# Designing a minibinder against a thioredoxin-like fold protein

The target is a thioredoxin-like fold domain-containing protein from a hydrothermal vent metagenome.

Target sequence: MRVNIQLILGKQTTQSQATQNIWQSTCDDMALSLQVASTENEDGQLLVETLALRTLPALVVDSRVIAVGHPDKISATKILQSLKEKN

Starting binder: DIEKLLRELAELVFELTEEFGFSSSITNKANFQFIEYLFSGSKKSAKKLLKFFKEFKKKLEKKGLDKSKAFKLFVSLIKKLEKEIKKQ

A model of the two together, with the target as the first chain:
Amino acid sequence: MRVNIQLILGKQTTQSQATQNIWQSTCDDMALSLQVASTENEDGQLLVETLALRTLPALVVDSRVIAVGHPDKISATKILQSLKEKN
Amino acid sequence: DIEKLLRELAELVFELTEEFGFSSSITNKANFQFIEYLFSGSKKSAKKLLKFFKEFKKKLEKKGLDKSKAFKLFVSLIKKLEKEIKKQ
């Protein structure tokens, strides 16, 4: 499966790090590559602007916002499994 | 545009759950149902998600959490979504 998966984070907090860890672990389990960006740098700021993101964190797949907030591992797995099965 | 409305409504669900301290499971359900719509494009999946947004709206109203600008925007987008779904 060839998809561009990006996690866009706001400011670094314990919660944002936990969310990154969940998405990274879920991607690792499924042999998917995850790119991470943060609004603490220009790349993340540009993504927020370009995609008109209302809230962070946001998971973006192929330039479409797929999920927002702080999913647990079970929810993150279901989300990515749905993408893989329908692809 | 139904997809854009559904995305904005899901973002508002997250925003409202964070503002009022509700469980993240509410946002997780919105995320999953939005993905179902993205890959089916069906009227059925859009209506399912619309029902979810209406139930959350009622939850907020019952708790008296219906006075913020975010809630008012949420209600207005639900009405727009209803209109767009009926056009299909």

Every structure and binding outcome described here is a computational prediction, not a measurement.

## The ends of the interface and its hydrophobic middle

In the first round, introducing glutamate 3 to aspartate into the binder leaves its predicted affinity about the same. Glu3, on helix 1, forms a salt bridge with target Arg64, which the shorter aspartate hardly reaches. Binder Arg7 gains a hydrogen bond to the backbone of target Ala52, perhaps compensating. The starting design remains the parent sequence.

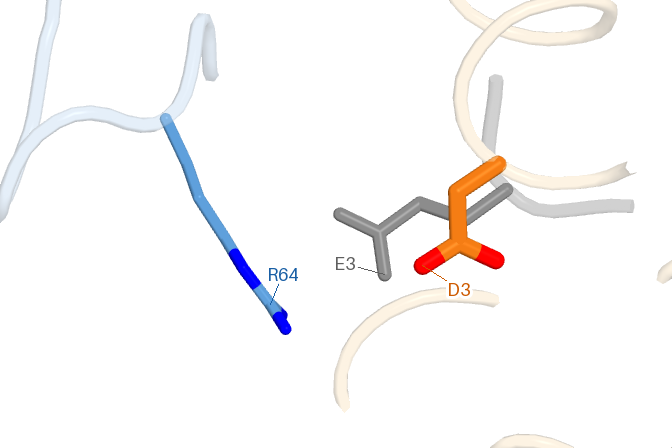
Glutamate 3 to aspartate beside target Arg64, with the old side chain gray, the new one orange and target residues blue. The close-ups each come from a single predicted structure, whose polar contacts are dashed; the discussion ignores those that don't recur across predictions.

Round 2 models isoleucine 35 to valine with leucine 38 to glutamate, and the pair appears to impair binding. No reliable complex emerges. On helix 2, Ile35 rests against target Ile66 and Ile79, while Leu38 skims target Arg64, Val65 and Ile66. Shrinking one side chain and charging the other may both suit this greasy patch poorly. Neither is kept.

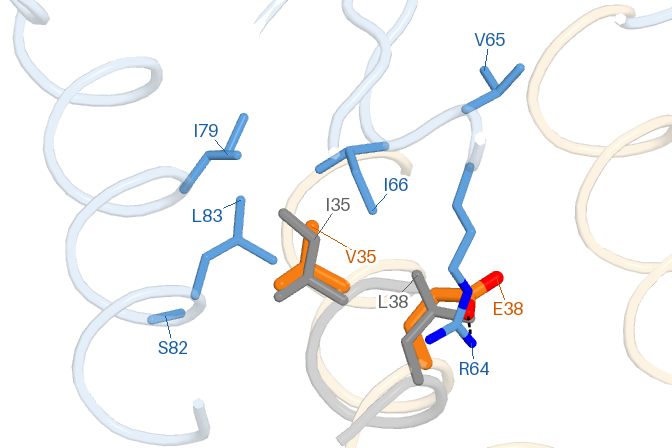
Isoleucine 35 to valine and leucine 38 to glutamate, with target Arg64, Val65, Ile66 and Ile79.

With glutamate 3 to arginine, glutamate 18 to arginine and phenylalanine 39 to tryptophan, the binder is expected to bind less strongly. Its placement becomes uncertain, and the set is dropped. Arg3 would put a positive charge beside target Arg64, and Trp39 would add bulk where phenylalanine meets target Leu83 and Lys86. Glu18 only grazes target His70.

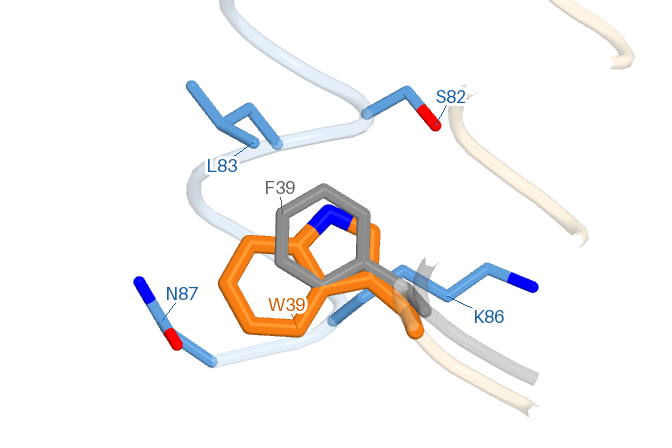
Phenylalanine 39 to tryptophan, with target Ser82, Leu83, Lys86 and Asn87.

Introducing alanine 10 to glycine, asparagine 31 to isoleucine and phenylalanine 39 to tyrosine lowers predicted affinity. There is no dependable model, and the parent sequence stands. Binder Asn31 lies against target Ala67 and hydrogen-bonds to the backbone of target Val68, which an isoleucine side chain cannot do. Glycine may also loosen helix 1 near that valine, but the effects cannot be separated.

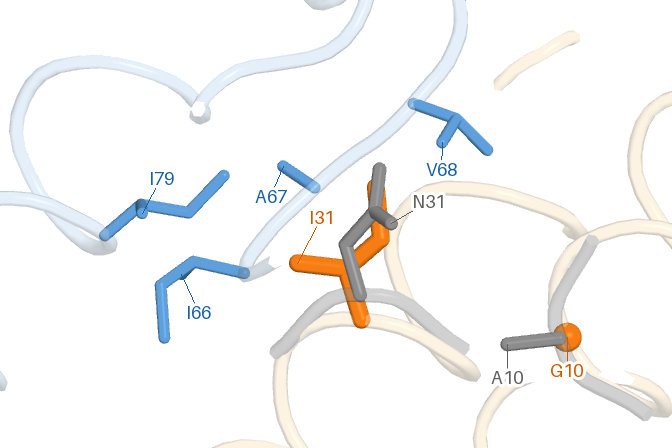
Asparagine 31 to isoleucine and alanine 10 to glycine, with target Ile66, Ala67, Val68 and Ile79.

Round 5 models leucine 12 to tyrosine with phenylalanine 39 to threonine, and this appears to enhance binding. Tyr12 lies against target Arg54, as the leucine did. Thr39 gives up target Leu83 but stays against Lys86, adding a hydrogen bond to it through the binder's backbone. Elsewhere, binder Glu11 gains a salt bridge with target Arg54 and binder Arg7 bonds to the backbone of target Ile66, suggesting that the whole interface settles differently. Both mutations enter the parent sequence.

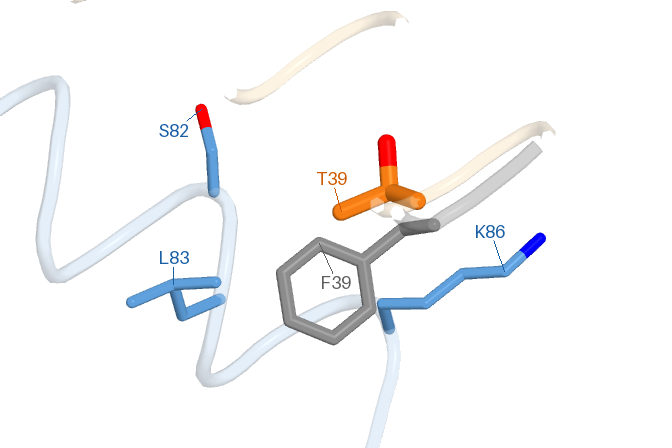
Phenylalanine 39 to threonine, with target Ser82, Leu83 and Lys86.

## The Arg54 loop and the neighboring strand

Given phenylalanine 14 to serine, asparagine 31 to tyrosine and threonine 39 to glutamine, the binder is predicted to bind far less strongly. It cannot be placed with confidence, and the parent is retained. Serine removes a ring that covers target Thr55, Val68, Gly69 and His70, and Thr39's fit against target Lys86 is put at risk. Replacing Asn31 again coincides with a loss, which hints that its bond to the target backbone matters.

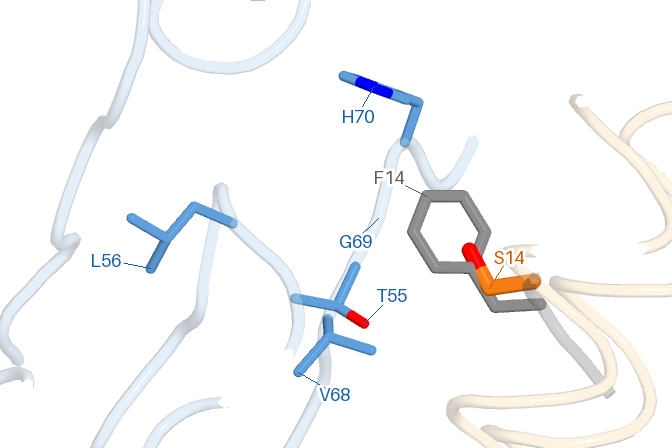
Phenylalanine 14 to serine, with target Thr55, Val68, Gly69 and His70.

Introducing glutamate 15 to tryptophan increases predicted affinity. Glu15 made a salt bridge with target Arg54 and a hydrogen bond to target Thr55. Tryptophan still bonds to Thr55 and lies across both residues, while binder Glu11 gains its own bond to Thr55. The broad ring plausibly buries enough surface to outweigh the lost charge pair. Trp15 is carried forward.

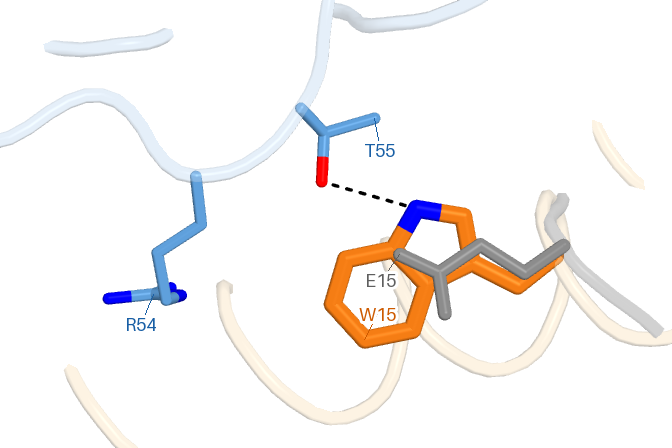
Glutamate 15 to tryptophan, with target Arg54 and Thr55.

Round 8 models glutamate 8 to aspartate, glutamate 11 to glutamine and phenylalanine 14 to asparagine, which together appear to impair binding. Asp8 draws back from target Arg54, and Gln11 trades the salt bridge with that arginine for a hydrogen bond to its backbone. Asn14 bonds to target Thr55 but leaves Gly69 and His70 uncovered. Binder Trp15 also loses contact with Arg54, so a looser hold on this loop may be the cost. The set is discarded.

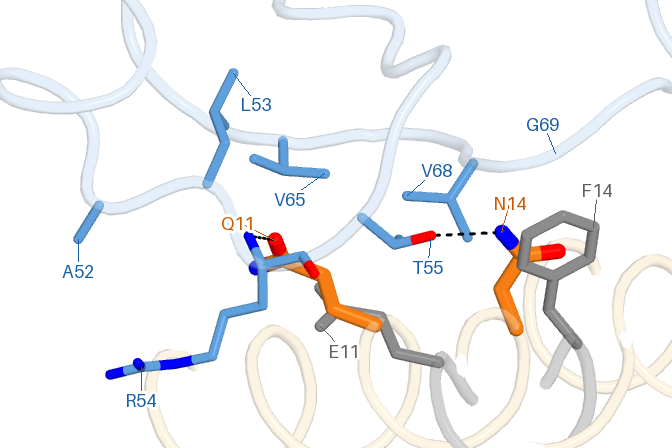
Glutamate 11 to glutamine and phenylalanine 14 to asparagine, with target Arg54, Thr55, Val68 and Gly69.

If phenylalanine 34 to leucine is made alone, the binder is expected to bind far less strongly. No convincing complex forms, and Phe34 stays. Its light contact with target Val65 and Ile66 does not explain so large a loss; the ring may help support the binder's own helices.

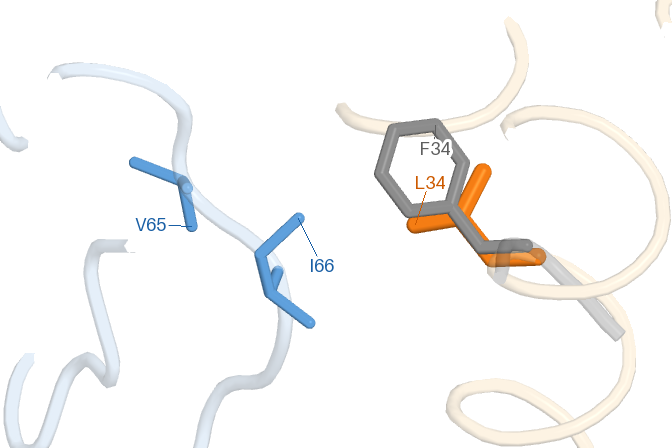
Phenylalanine 34 to leucine, with target Val65 and Ile66.

Introducing glutamate 11 to glutamine by itself sharply decreases predicted affinity. The binding mode becomes uncertain, and Glu11 is retained. The glutamate forms a salt bridge with target Arg54, hydrogen-bonds to Thr55 and touches Val68. Glutamine is similar in size but neutral, so this particular parent seems to depend on the charge.

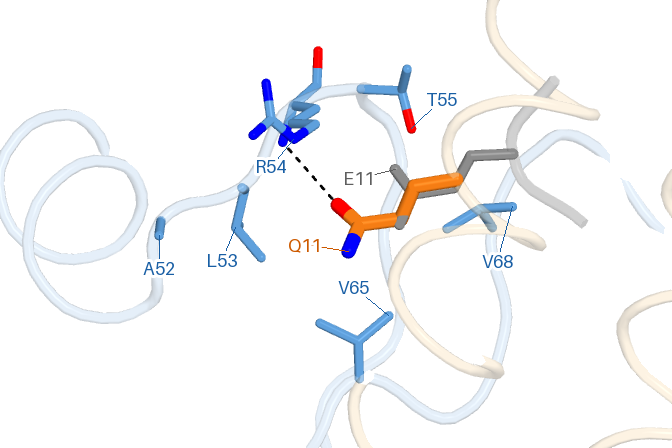
Glutamate 11 to glutamine, with target Arg54, Thr55 and Val68.

Round 11 models arginine 7 to serine with leucine 60 to valine, and binding appears severely impaired. The complex is unresolved, and neither mutation is kept. Binder Arg7 lies along target Val65 and bonds to the backbone of Ile66, contacts that serine is probably too short to make. Leu60, on helix 3, has no lasting target contact, though changing it could disturb the binder's fold.

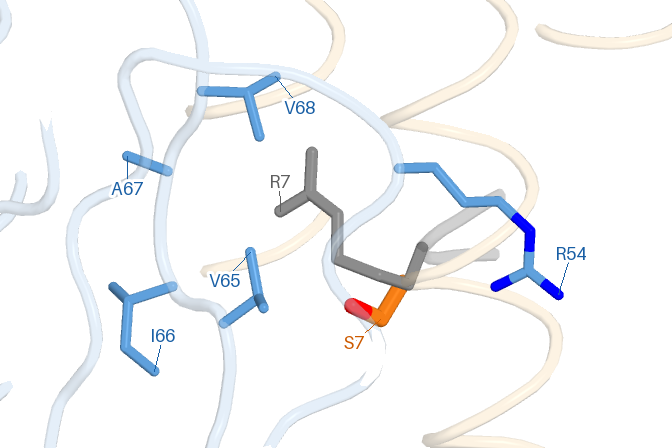
Arginine 7 to serine, with target Val65, Ile66 and Ala67.

With leucine 6 to alanine, phenylalanine 14 to asparagine and phenylalanine 32 to leucine, the binder is predicted to bind more strongly. Position 6 stays clear of the target. Asn14 again exchanges broad ring contact for a hydrogen bond to target Thr55, and Leu32 keeps target Lys78 while releasing Ile79. Binder Thr27 now reaches target Val68, and binder Thr39 reaches target Ser82. Smaller side chains may let the helices seat differently, though no single one can take the credit. All three join the parent sequence.

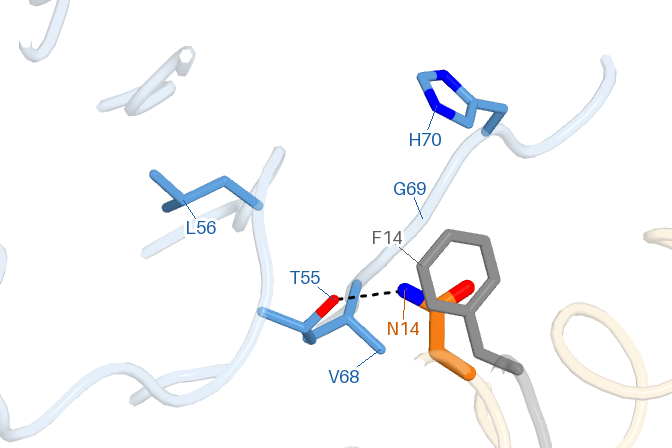
Phenylalanine 14 to asparagine, with target Thr55, Val68, Gly69 and His70.

## Charged and polar partners around Asp72, Arg54 and Arg64

Introducing asparagine 28 to glycine greatly decreases predicted affinity. No trustworthy arrangement is found, so Asn28 stays. It only brushes target His70, Pro71, Asp72 and Ser75, which hardly accounts for the result. Glycine's flexibility may instead destabilize binder helix 2.

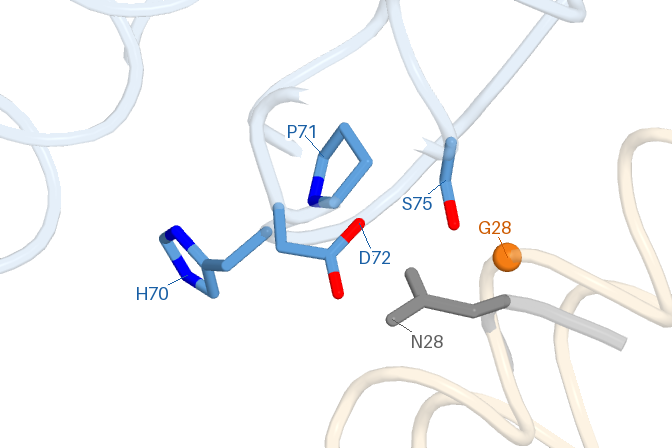
Asparagine 28 to glycine, with target His70, Pro71, Asp72 and Ser75.

Round 14 models glutamate 11 to glutamine on the current parent, and it appears to enhance binding. Gln11 gives up the salt bridge with target Arg54 but preserves the hydrogen bond to its backbone, stays against Thr55 and adds contact with Val65. The same mutation was very costly in round 10, when Glu11 lacked that backbone bond. The intervening mutations at binder positions 6, 14 and 32 seem to have made the charge dispensable. Gln11 is adopted.

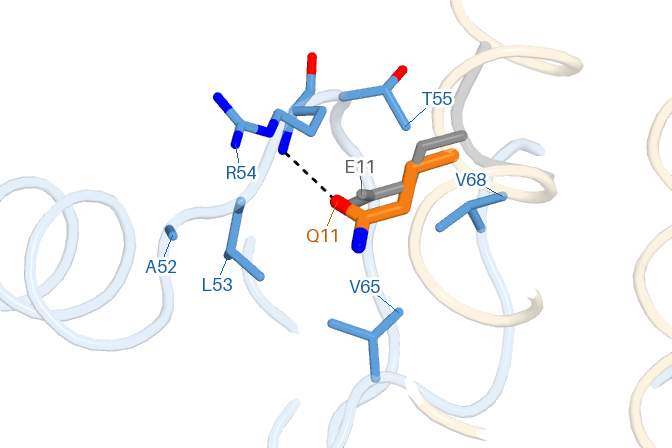
Glutamate 11 to glutamine, with target Arg54, Thr55 and Val65.

Given alanine 10 to valine, asparagine 14 to phenylalanine and threonine 39 to asparagine, the binder is expected to bind far less strongly. Val10, like alanine, merely grazes target Val68. Phe14 spreads over target Thr55 to Pro57 and Val68 to His70 but forfeits the hydrogen bond to Thr55. Asn39 holds target Lys86 and lets go of Ser82, while binder Gln11 loses target Val65. These losses may contribute, but do not clearly explain the size of the drop. The parent is unchanged.

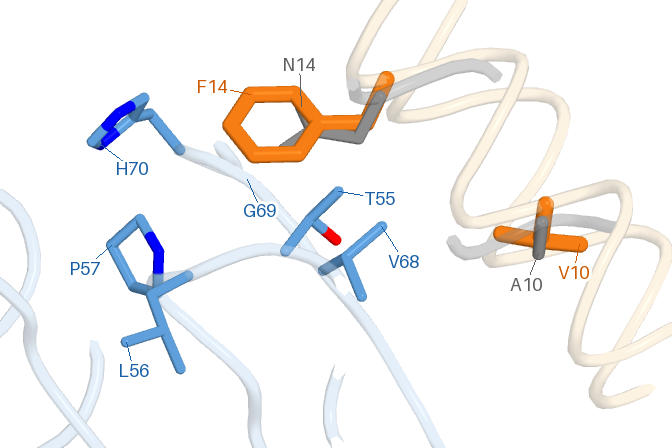
Asparagine 14 to phenylalanine and alanine 10 to valine, with target Thr55, Pro57, Val68 and His70.

Introducing tyrosine 12 to aspartate raises predicted affinity. Where tyrosine simply leaned on target Arg54, aspartate forms a salt bridge, and binder Glu8 loses its own bridge to that residue. Position 12 may be the better place from which to meet the arginine's charge. Asp12 is kept.

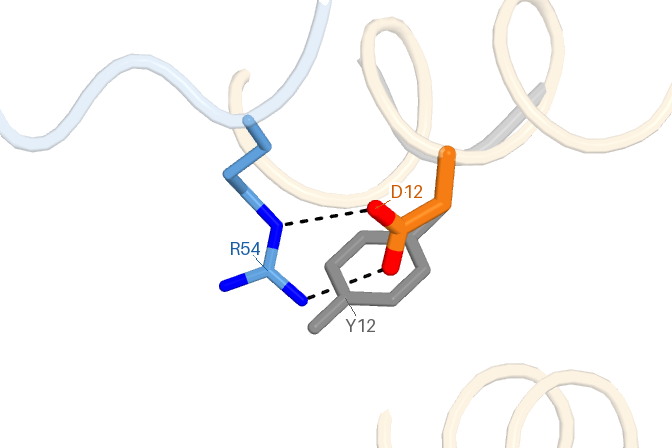
Tyrosine 12 to aspartate, with target Arg54.

Round 17 models glutamate 8 to aspartate, alanine 10 to valine and asparagine 28 to lysine, and the combination appears to enhance binding. Asp8 adds a salt bridge to its contact with target Arg54, while Val10 remains on the fringe of target Val68. Lys28 turns a glancing contact into a salt bridge with target Asp72 and rests against Ser75. Better charge matching is a likely explanation, although no mutation is isolated. All three pass into the parent sequence.

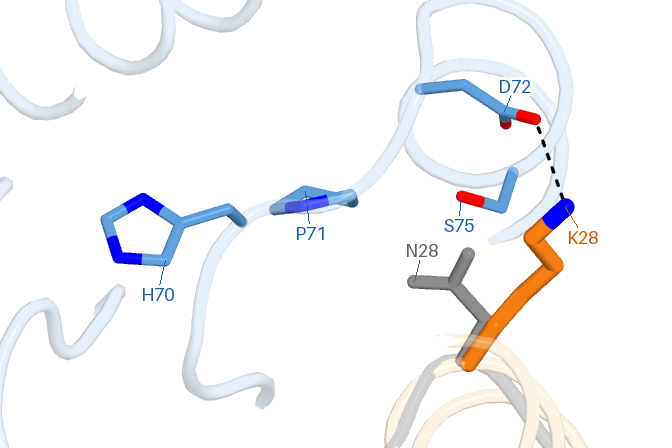
Asparagine 28 to lysine, with target His70, Pro71, Asp72 and Ser75.

With arginine 7 to isoleucine, the binder is predicted to bind about as strongly. Isoleucine keeps the contact with target Val65 and loses the one with Arg64. At this stage, nonpolar contact seems to matter more here than charge. Arg7 is retained.

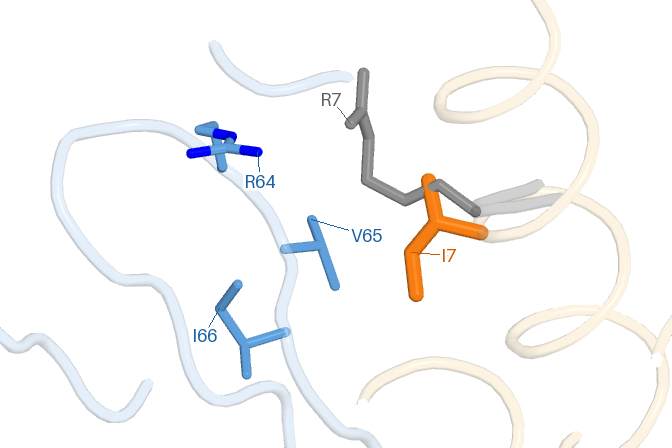
Arginine 7 to isoleucine, with target Arg64, Val65 and Ile66.

## What the target asks of a binder

The best design is the one from round 17, with a confidently modeled interface and predicted binding far better than the starting binder's.

Final binder: DIEKLARDLVQDVNWLTEEFGFSSSITKKANLQFIEYLTSGSKKSAKKLLKFFKEFKKKLEKKGLDKSKAFKLFVSLIKKLEKEIKKQ

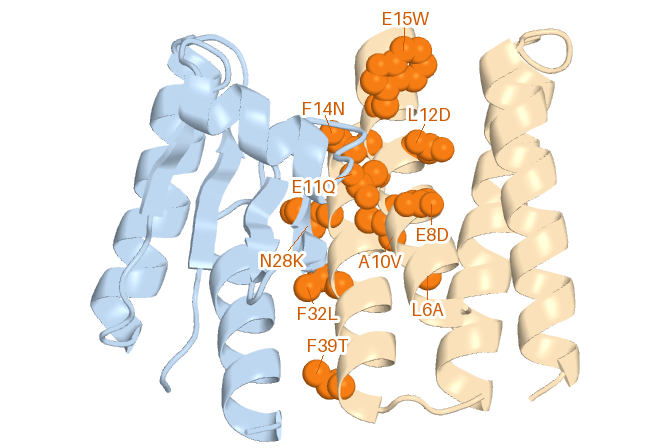
The whole final complex, with the target pale blue, the binder pale orange and side chains that differ from the start as orange spheres.

On helix 1, the predictions favor acidic and polar side chains around target Arg54 and Thr55. Binder Asp8 and Asp12 pair with the arginine, Gln11 bonds to its backbone and Asn14 bonds to the threonine. These choices depend on their neighbors: Asp8, Gln11 and Asn14 together lowered predicted affinity in an earlier parent. Trp15 helped when introduced, although it is not among the final contacts. Binder Glu3 pairs with target Arg64, and position 7 suits a side chain large enough to reach target Val65.

On helix 2, the predictions favor lysine at 28 facing target Asp72, and asparagine at 31 for the backbone of target Val68. Hydrophobic Leu32, Phe34 and Ile35 cover target Lys78, Ile66, Ile79 and Leu83, and a compact threonine at 39 fits against target Ser82 and Lys86.

The clearest changes to avoid are glycine at binder position 28 and leucine at 34, each very costly in the predictions on its own. Serine at 7, replacing Asn31, valine at 35 with glutamate at 38, and larger residues at 39 are also suspect, though they were tested only in combinations.